# Fitting a nanobody to an acidic helix of a RidA family protein

A glutamate stands at the centre of this site, on a helix rich in acidic side chains, with two loops of a nanobody converging on it. The target is a RidA family protein from Halobacteria, possibly one domain of it.

Target sequence: MSERITVSSGSTFEEQFGYSRAVRKGNVVKVSGTAALRDGEVVAPGDPYEQTKYILEVIEDALHEADASIDDVVQSRVYVTDFSDWEEIGRAHREVFGDVKPANTMVEISGLPKEELLLEIEVEAVVA

Starting nanobody: QVQLQESGGGLVQAGDSLRLSCAASGRTSSLRVMGWFRQAPGKEREFVAGISLNLGLTHYADFVKGRFTISRDNVKNTVYLQMNSLKPEDTAVYYCAAALRPARYYVEEDYDYWGQGTQVTVSS

Structure prediction before any mutation:
Amino acid sequence: MSERITVSSGSTFEEQFGYSRAVRKGNVVKVSGTAALRDGEVVAPGDPYEQTKYILEVIEDALHEADASIDDVVQSRVYVTDFSDWEEIGRAHREVFGDVKPANTMVEISGLPKEELLLEIEVEAVVA
Amino acid sequence: QVQLQESGGGLVQAGDSLRLSCAASGRTSSLRVMGWFRQAPGKEREFVAGISLNLGLTHYADFVKGRFTISRDNVKNTVYLQMNSLKPEDTAVYYCAAALRPARYYVEEDYDYWGQGTQVTVSS
């Protein structure tokens, strides 16, 4: 008996590189790094607050498909291309996670696949 | 297989308030986002406000500037648009829309279901 749920975003990259939007195994859920892309186009270019809100909506949707919720999140990892965006990213993060307060990492990275992507977030959830 | 029904429109004077409602029925558990658009005569339809149904995150067009508030009632599967300090330029047919996926709130093509609209007329 293996409780494994995979969530697909429909991206051709999932097939090409062998990954899923999210995976649940037992009571643990991992959501892949998520950026503000919809159908290959960047959402809210130049706006880290709006990109973060969109990202978290996609993450919530993936958690829901894995029978988990935002309340189950124990870790959020935020990868930013410009650390000066931290206040706007933090504002959106607090709007979603203000009561949940997961463990958090934010680090600056050299880049993402498209120049207008300002950040990427991955999460881990543990369902009771 | 989701139906959206707007209500609450009407004729009011500048400075008045109105509250629009959009009731969703059918397979509403699959919905992720609901929002409001409007279309004035001779103009393109434009985004007004949106809300993520599970997270409650809200989004507003710039012209709203604090005058309108979107909210939701998860028990009734209804979203509301409270419109305060109405101006004649707010005159339009207001449409409710809903999406099965996270949406770029201002992009009409991201919405899967649309209501028939409710007229709001603001006289000077």

All structures and changes in binding here are computed, and none has been confirmed by measurement. Numbering runs sequentially along each chain, following no antibody scheme.

That glutamate is the target's E57. The binder's CDR2 lies along its helix, near target E60 and D61, while CDR3 also reaches a target loop carrying R38, D39 and E41. Each candidate mutates the incumbent, the best binder design so far, and is compared with it.

## The helix face and the neighbouring loop

Does S52->I + L55->V make the nanobody a weaker binder?

Prediction: yes, far weaker. In the starting CDR2, S52 rests against target E57, and L55 nestles among target L56, E57, E60, I70 and V96. The candidate has no reliable placement, so its contacts cannot be read. Both new side chains branch close to the backbone and may fit poorly, but neither can be blamed alone.

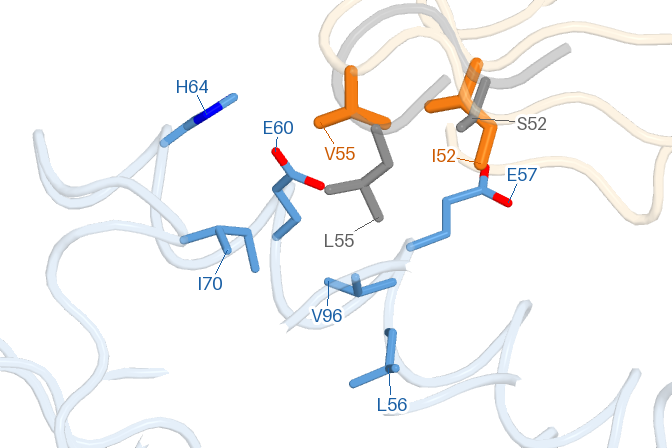
S52->I and L55->V near target L56, E57, I70 and V96, with old side chains gray, new ones orange and target residues blue. Throughout, dashed lines are the polar contacts of just the one model drawn; the description keeps to bonds found in a majority of the models.

Which direction does binding move with N54->R + D110->E?

Prediction: nowhere; it stays about flat. In CDR2, N54 hydrogen-bonds to target E60, whereas arginine forms salt bridges with E60 and D61 and touches H64. In CDR3, E110 preserves the aspartate's bridge to target R38. The added charge pairing looks attractive, so the contacts do not explain the tie. The starting design remains the incumbent.

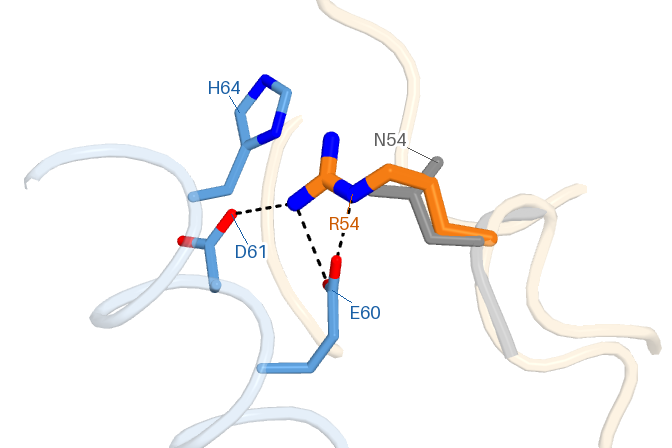
N54->R beside target E60, D61 and H64.

Would you call L55->I + Y105->I a gain or a loss for binding?

Prediction: seemingly a large loss. The binder's L55 occupies a mostly hydrophobic patch, and Y105 in CDR3 hydrogen-bonds to target E57. Isoleucine changes the shape of the first and removes the hydroxyl of the second. Either could matter, but no trustworthy complex emerges to show how.

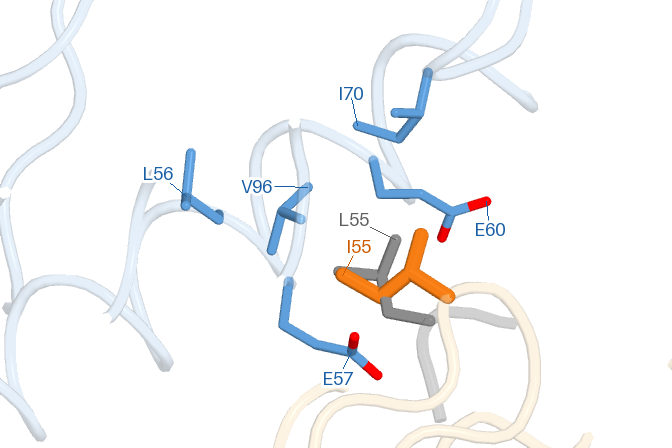
L55->I among target L56, E57, E60, I70 and V96.

Does S52->Y + N54->R weaken binding?

Prediction: no, it strengthens it. Where serine touches only target E57, Y52 lies against E57 and E60 and hydrogen-bonds to the latter. The binder's R54 again replaces a hydrogen bond with salt bridges to target E60 and D61. Since the earlier candidate with R54 only tied, the broad tyrosine ring may be what helps, alone or together with the arginine. Both mutations pass into the new incumbent.

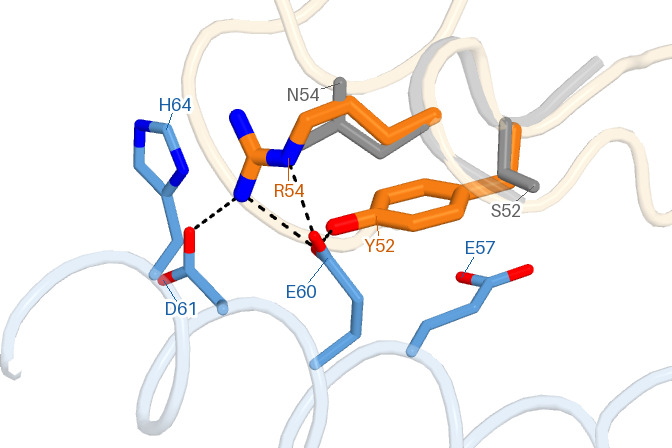
S52->Y and N54->R facing target E57, E60, D61 and H64.

Which way does binding go with V33->A + D110->E?

Prediction: upward. Binder position 33, in CDR1, makes no lasting target contact with either side chain, and E110 keeps the bridge to target R38. Elsewhere, the binder's L53 gains a backbone hydrogen bond to target E57, and R54 settles against target D61. A smaller residue at 33 might let CDR2 shift, although neither mutation is tested alone. Both are carried forward.

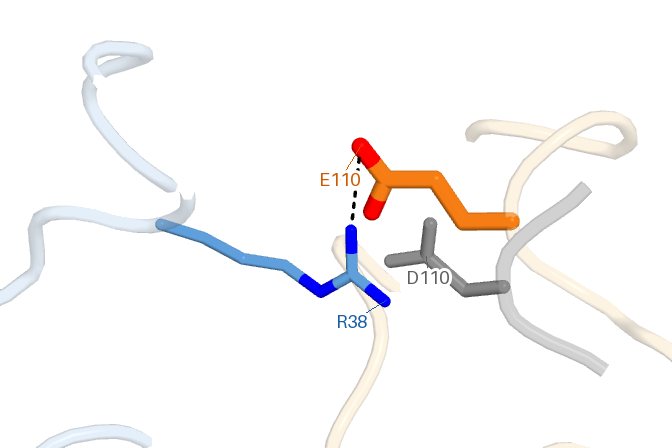
D110->E beside target R38.

## Around the target's E60, D61 and H64

Is R54->N + R101->E a gain or a loss, in your view?

Prediction: apparently a large loss. Asparagine at binder position 54 gives up the salt bridge to target D61 and the contact with H64. In CDR3, R101 bridges to target D39 while sitting near the like-charged R38; glutamate bridges to R38 instead. That sounds a fair trade, but stripping positive charge from a binder facing an acidic surface is plausibly costly.

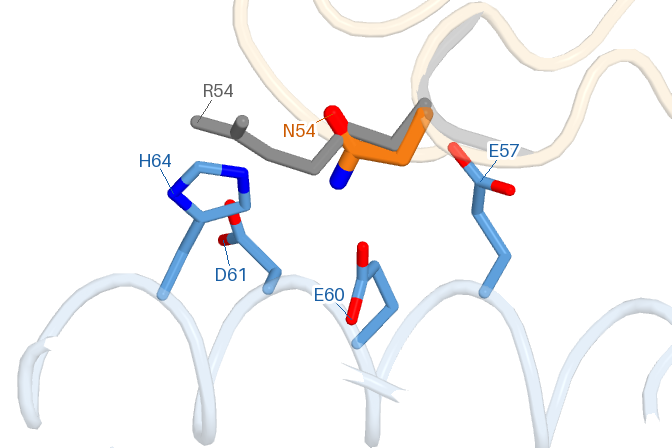
R54->N near target E57, E60, D61 and H64.

Does R54->N + T58->E make this a weaker binder?

Prediction: yes, weaker. The binder's N54 offers target D61 a hydrogen bond in place of the salt bridge and misses H64. Position 58, also in CDR2, holds target K53 through the backbone, a bond that survives the mutation. The drop is milder than the previous candidate's, suggesting that R101->E does harm of its own, unless T58->E compensates here.

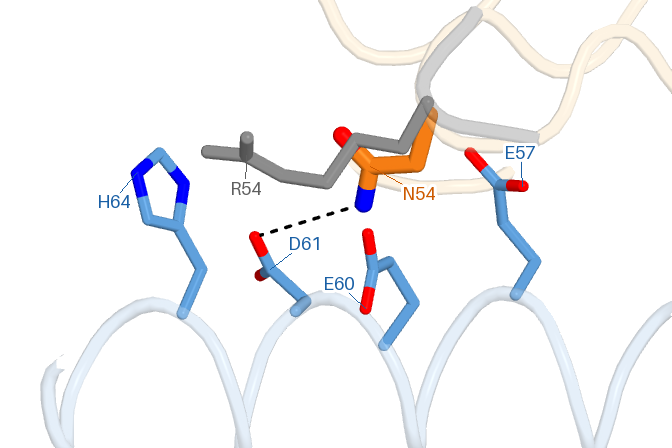
R54->N with target E57, E60, D61 and H64 alongside.

Which direction does binding move with R54->Y alone?

Prediction: downward. Tyrosine keeps the backbone hydrogen bond to target E57 and still covers E60, D61 and H64, but the salt bridge to D61 disappears. Because nothing else is mutated, we can reasonably infer that arginine's charge matters here, beyond its bulk.

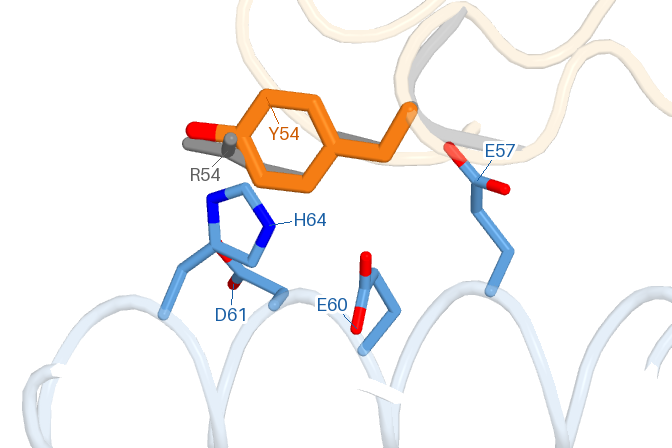
R54->Y against target E57, E60, D61 and H64.

## CDR3, CDR1 and the centre of the site

Would you judge R54->Y + P102->F a gain or a loss?

Prediction: seemingly a heavy loss. The incumbent's P102, in CDR3, tucks against the target's Y54, E57 and V58 and makes a backbone hydrogen bond to its R38. The candidate cannot be placed with confidence. It fares worse than R54->Y alone, so phenylalanine probably adds damage, perhaps by crowding the site or loosening a turn that proline holds.

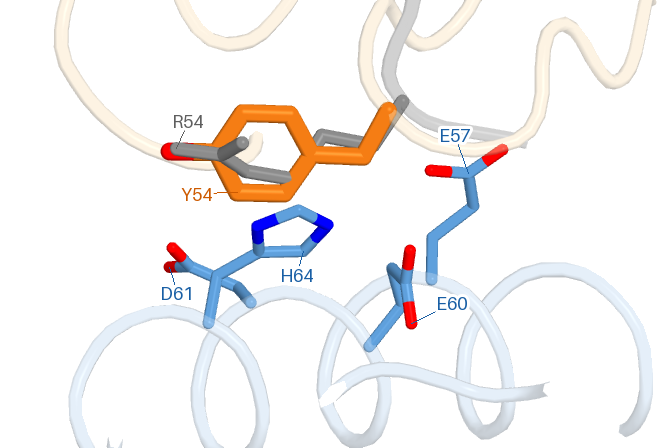
R54->Y next to target E57, E60, D61 and H64.

Does R104->V + Y105->L loosen the nanobody's hold?

Prediction: yes, it does. In CDR3, R104 bridges to target E41 and leans on V43, while Y105 now rests on target E50. Valine merely grazes target V43, A44 and E50, and leucine finds no consistent partner. New contacts elsewhere, including a bridge from binder R54 to target E60, apparently cannot replace the lost reach and charge.

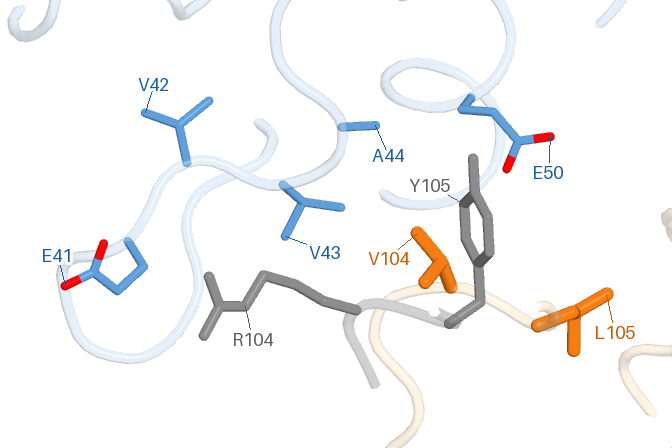
R104->V and Y105->L near target E41, V43, A44 and E50.

Where does binding go with M34->V?

Prediction: nowhere; it stays roughly level. Neither methionine nor valine at this CDR1 position keeps in touch with the target, and the nanobody seems to tolerate the hydrophobic swap. The incumbent retains M34.

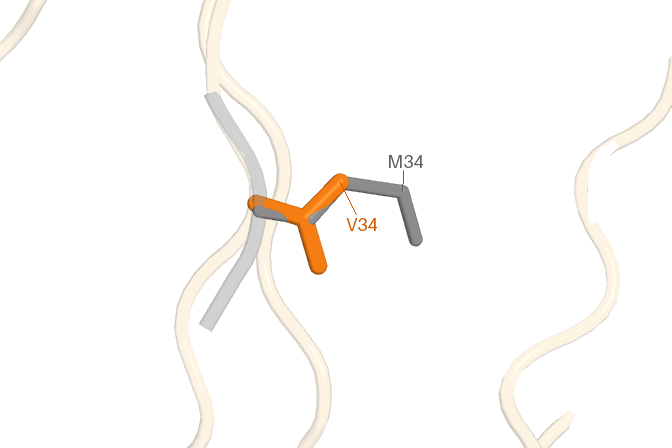
M34->V, with no target residue close enough to be drawn.

Gain or loss: what do you make of Y52->N + E110->T?

Prediction: a large loss, it seems. The binder's Y52 now spans the target's Y54 and E57, but asparagine reaches only E57. Threonine at 110 still touches target R38 but cannot form its salt bridge. Binder L53 and R54 also lose their backbone hydrogen bonds to target E57, so both loops may share the damage.

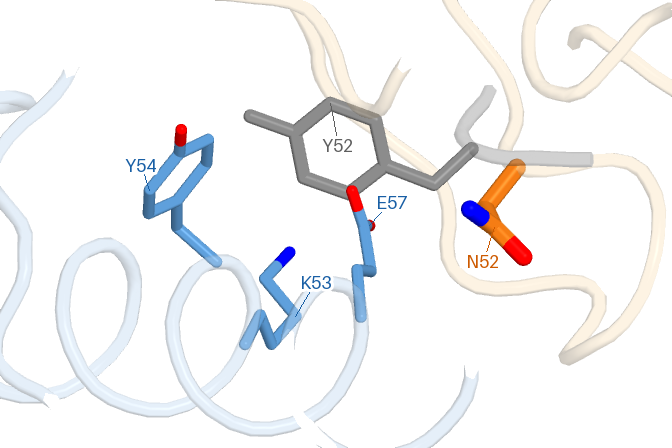
Y52->N beside target K53, Y54 and E57.

Does A103->P make the nanobody a weaker binder?

Prediction: no, a stronger one. Alanine and proline at this CDR3 position both just brush the target's R38 and Y54, and binder L55 loses some contact with target E57, so contacts do not explain the gain. Proline restricts the backbone and may, next to P102, hold the loop in a useful shape. This candidate becomes the incumbent.

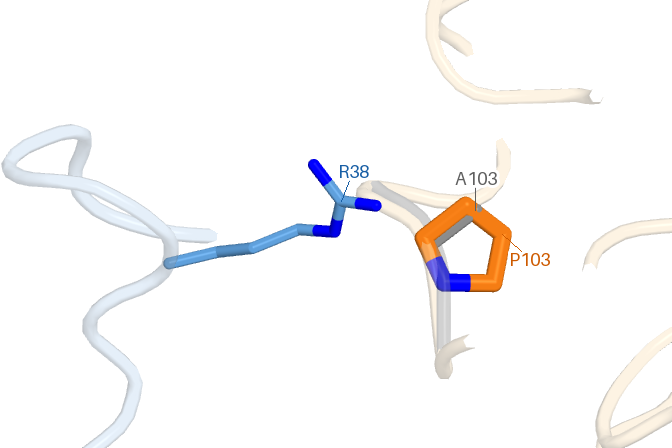
A103->P near target R38.

## The hydrophobic patch and its surroundings

Which direction does binding take with L55->P + Y105->D?

Prediction: sharply downward. The incumbent's L55 fits among target L56, E60, I70 and V96 and makes a backbone hydrogen bond to E57. Proline lacks both leucine's reach and its amide hydrogen, while aspartate at 105 would put negative charge near target E50. These remain possible causes, since the candidate yields no dependable bound structure.

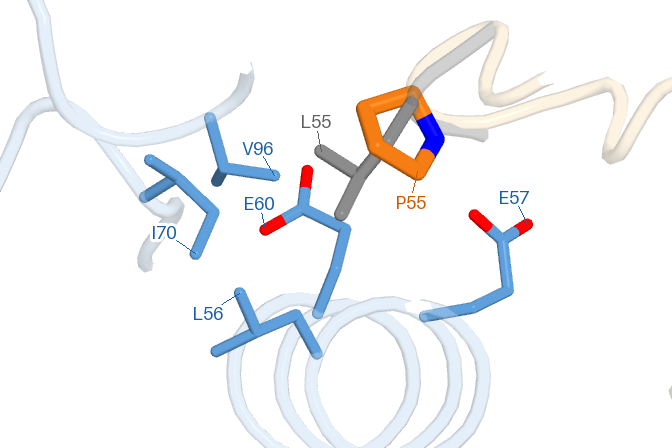
L55->P laid onto the incumbent's pose, near target L56, E57, I70 and V96.

Would you expect a gain or a loss from Y52->S + R101->K?

Prediction: seemingly a large loss. Serine keeps contact with target E57 but loses the target's Y54, and the backbone bonds from binder L53 and R54 vanish, as in the N52 candidate. Lysine at 101 stays near the positive target R38 yet misses the bridge to D39. Keeping a charge need not keep its partner, though either mutation could drive the decline.

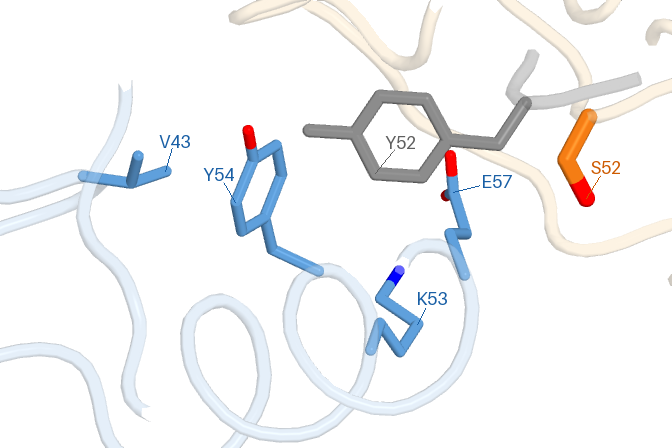
Y52->S near target V43, K53, Y54 and E57.

## The whole interface

The best design carries V33->A + S52->Y + N54->R + A103->P + D110->E and is predicted to bind far better than the starting nanobody.

Final sequence: QVQLQESGGGLVQAGDSLRLSCAASGRTSSLRAMGWFRQAPGKEREFVAGIYLRLGLTHYADFVKGRFTISRDNVKNTVYLQMNSLKPEDTAVYYCAAALRPPRYYVEEEYDYWGQGTQVTVSS

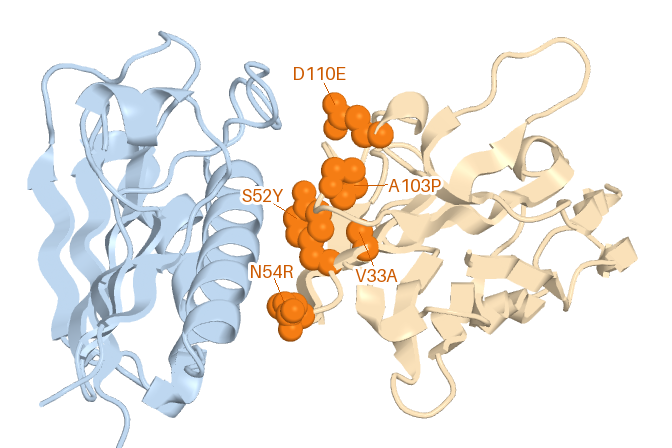
The final complex, with the target pale blue, the binder pale orange and side chains that differ from the start as orange spheres.

What does this target want? Along its helix, the predictions favor a CDR2 whose backbone hydrogen-bonds to target E57, with tyrosine at binder position 52, arginine at 54 to pair with target D61, and leucine at 55 for the patch of target L56, I70 and V96.

In CDR3 they favor prolines at 102 and 103, tyrosine at 105, and charges that complement the target's loop: binder R101 for D39, R104 for E41, and an acid at 110 for R38. The evidence is cleanest for binder R54 and P103, each tested alone; the other preferences, including alanine at 33, rest on paired mutations.

The predictions argue against shrinking the binder's tyrosines at 52 and 105, reshaping L55, putting a bulky ring at 102, or giving up the arginines that meet the target's acids.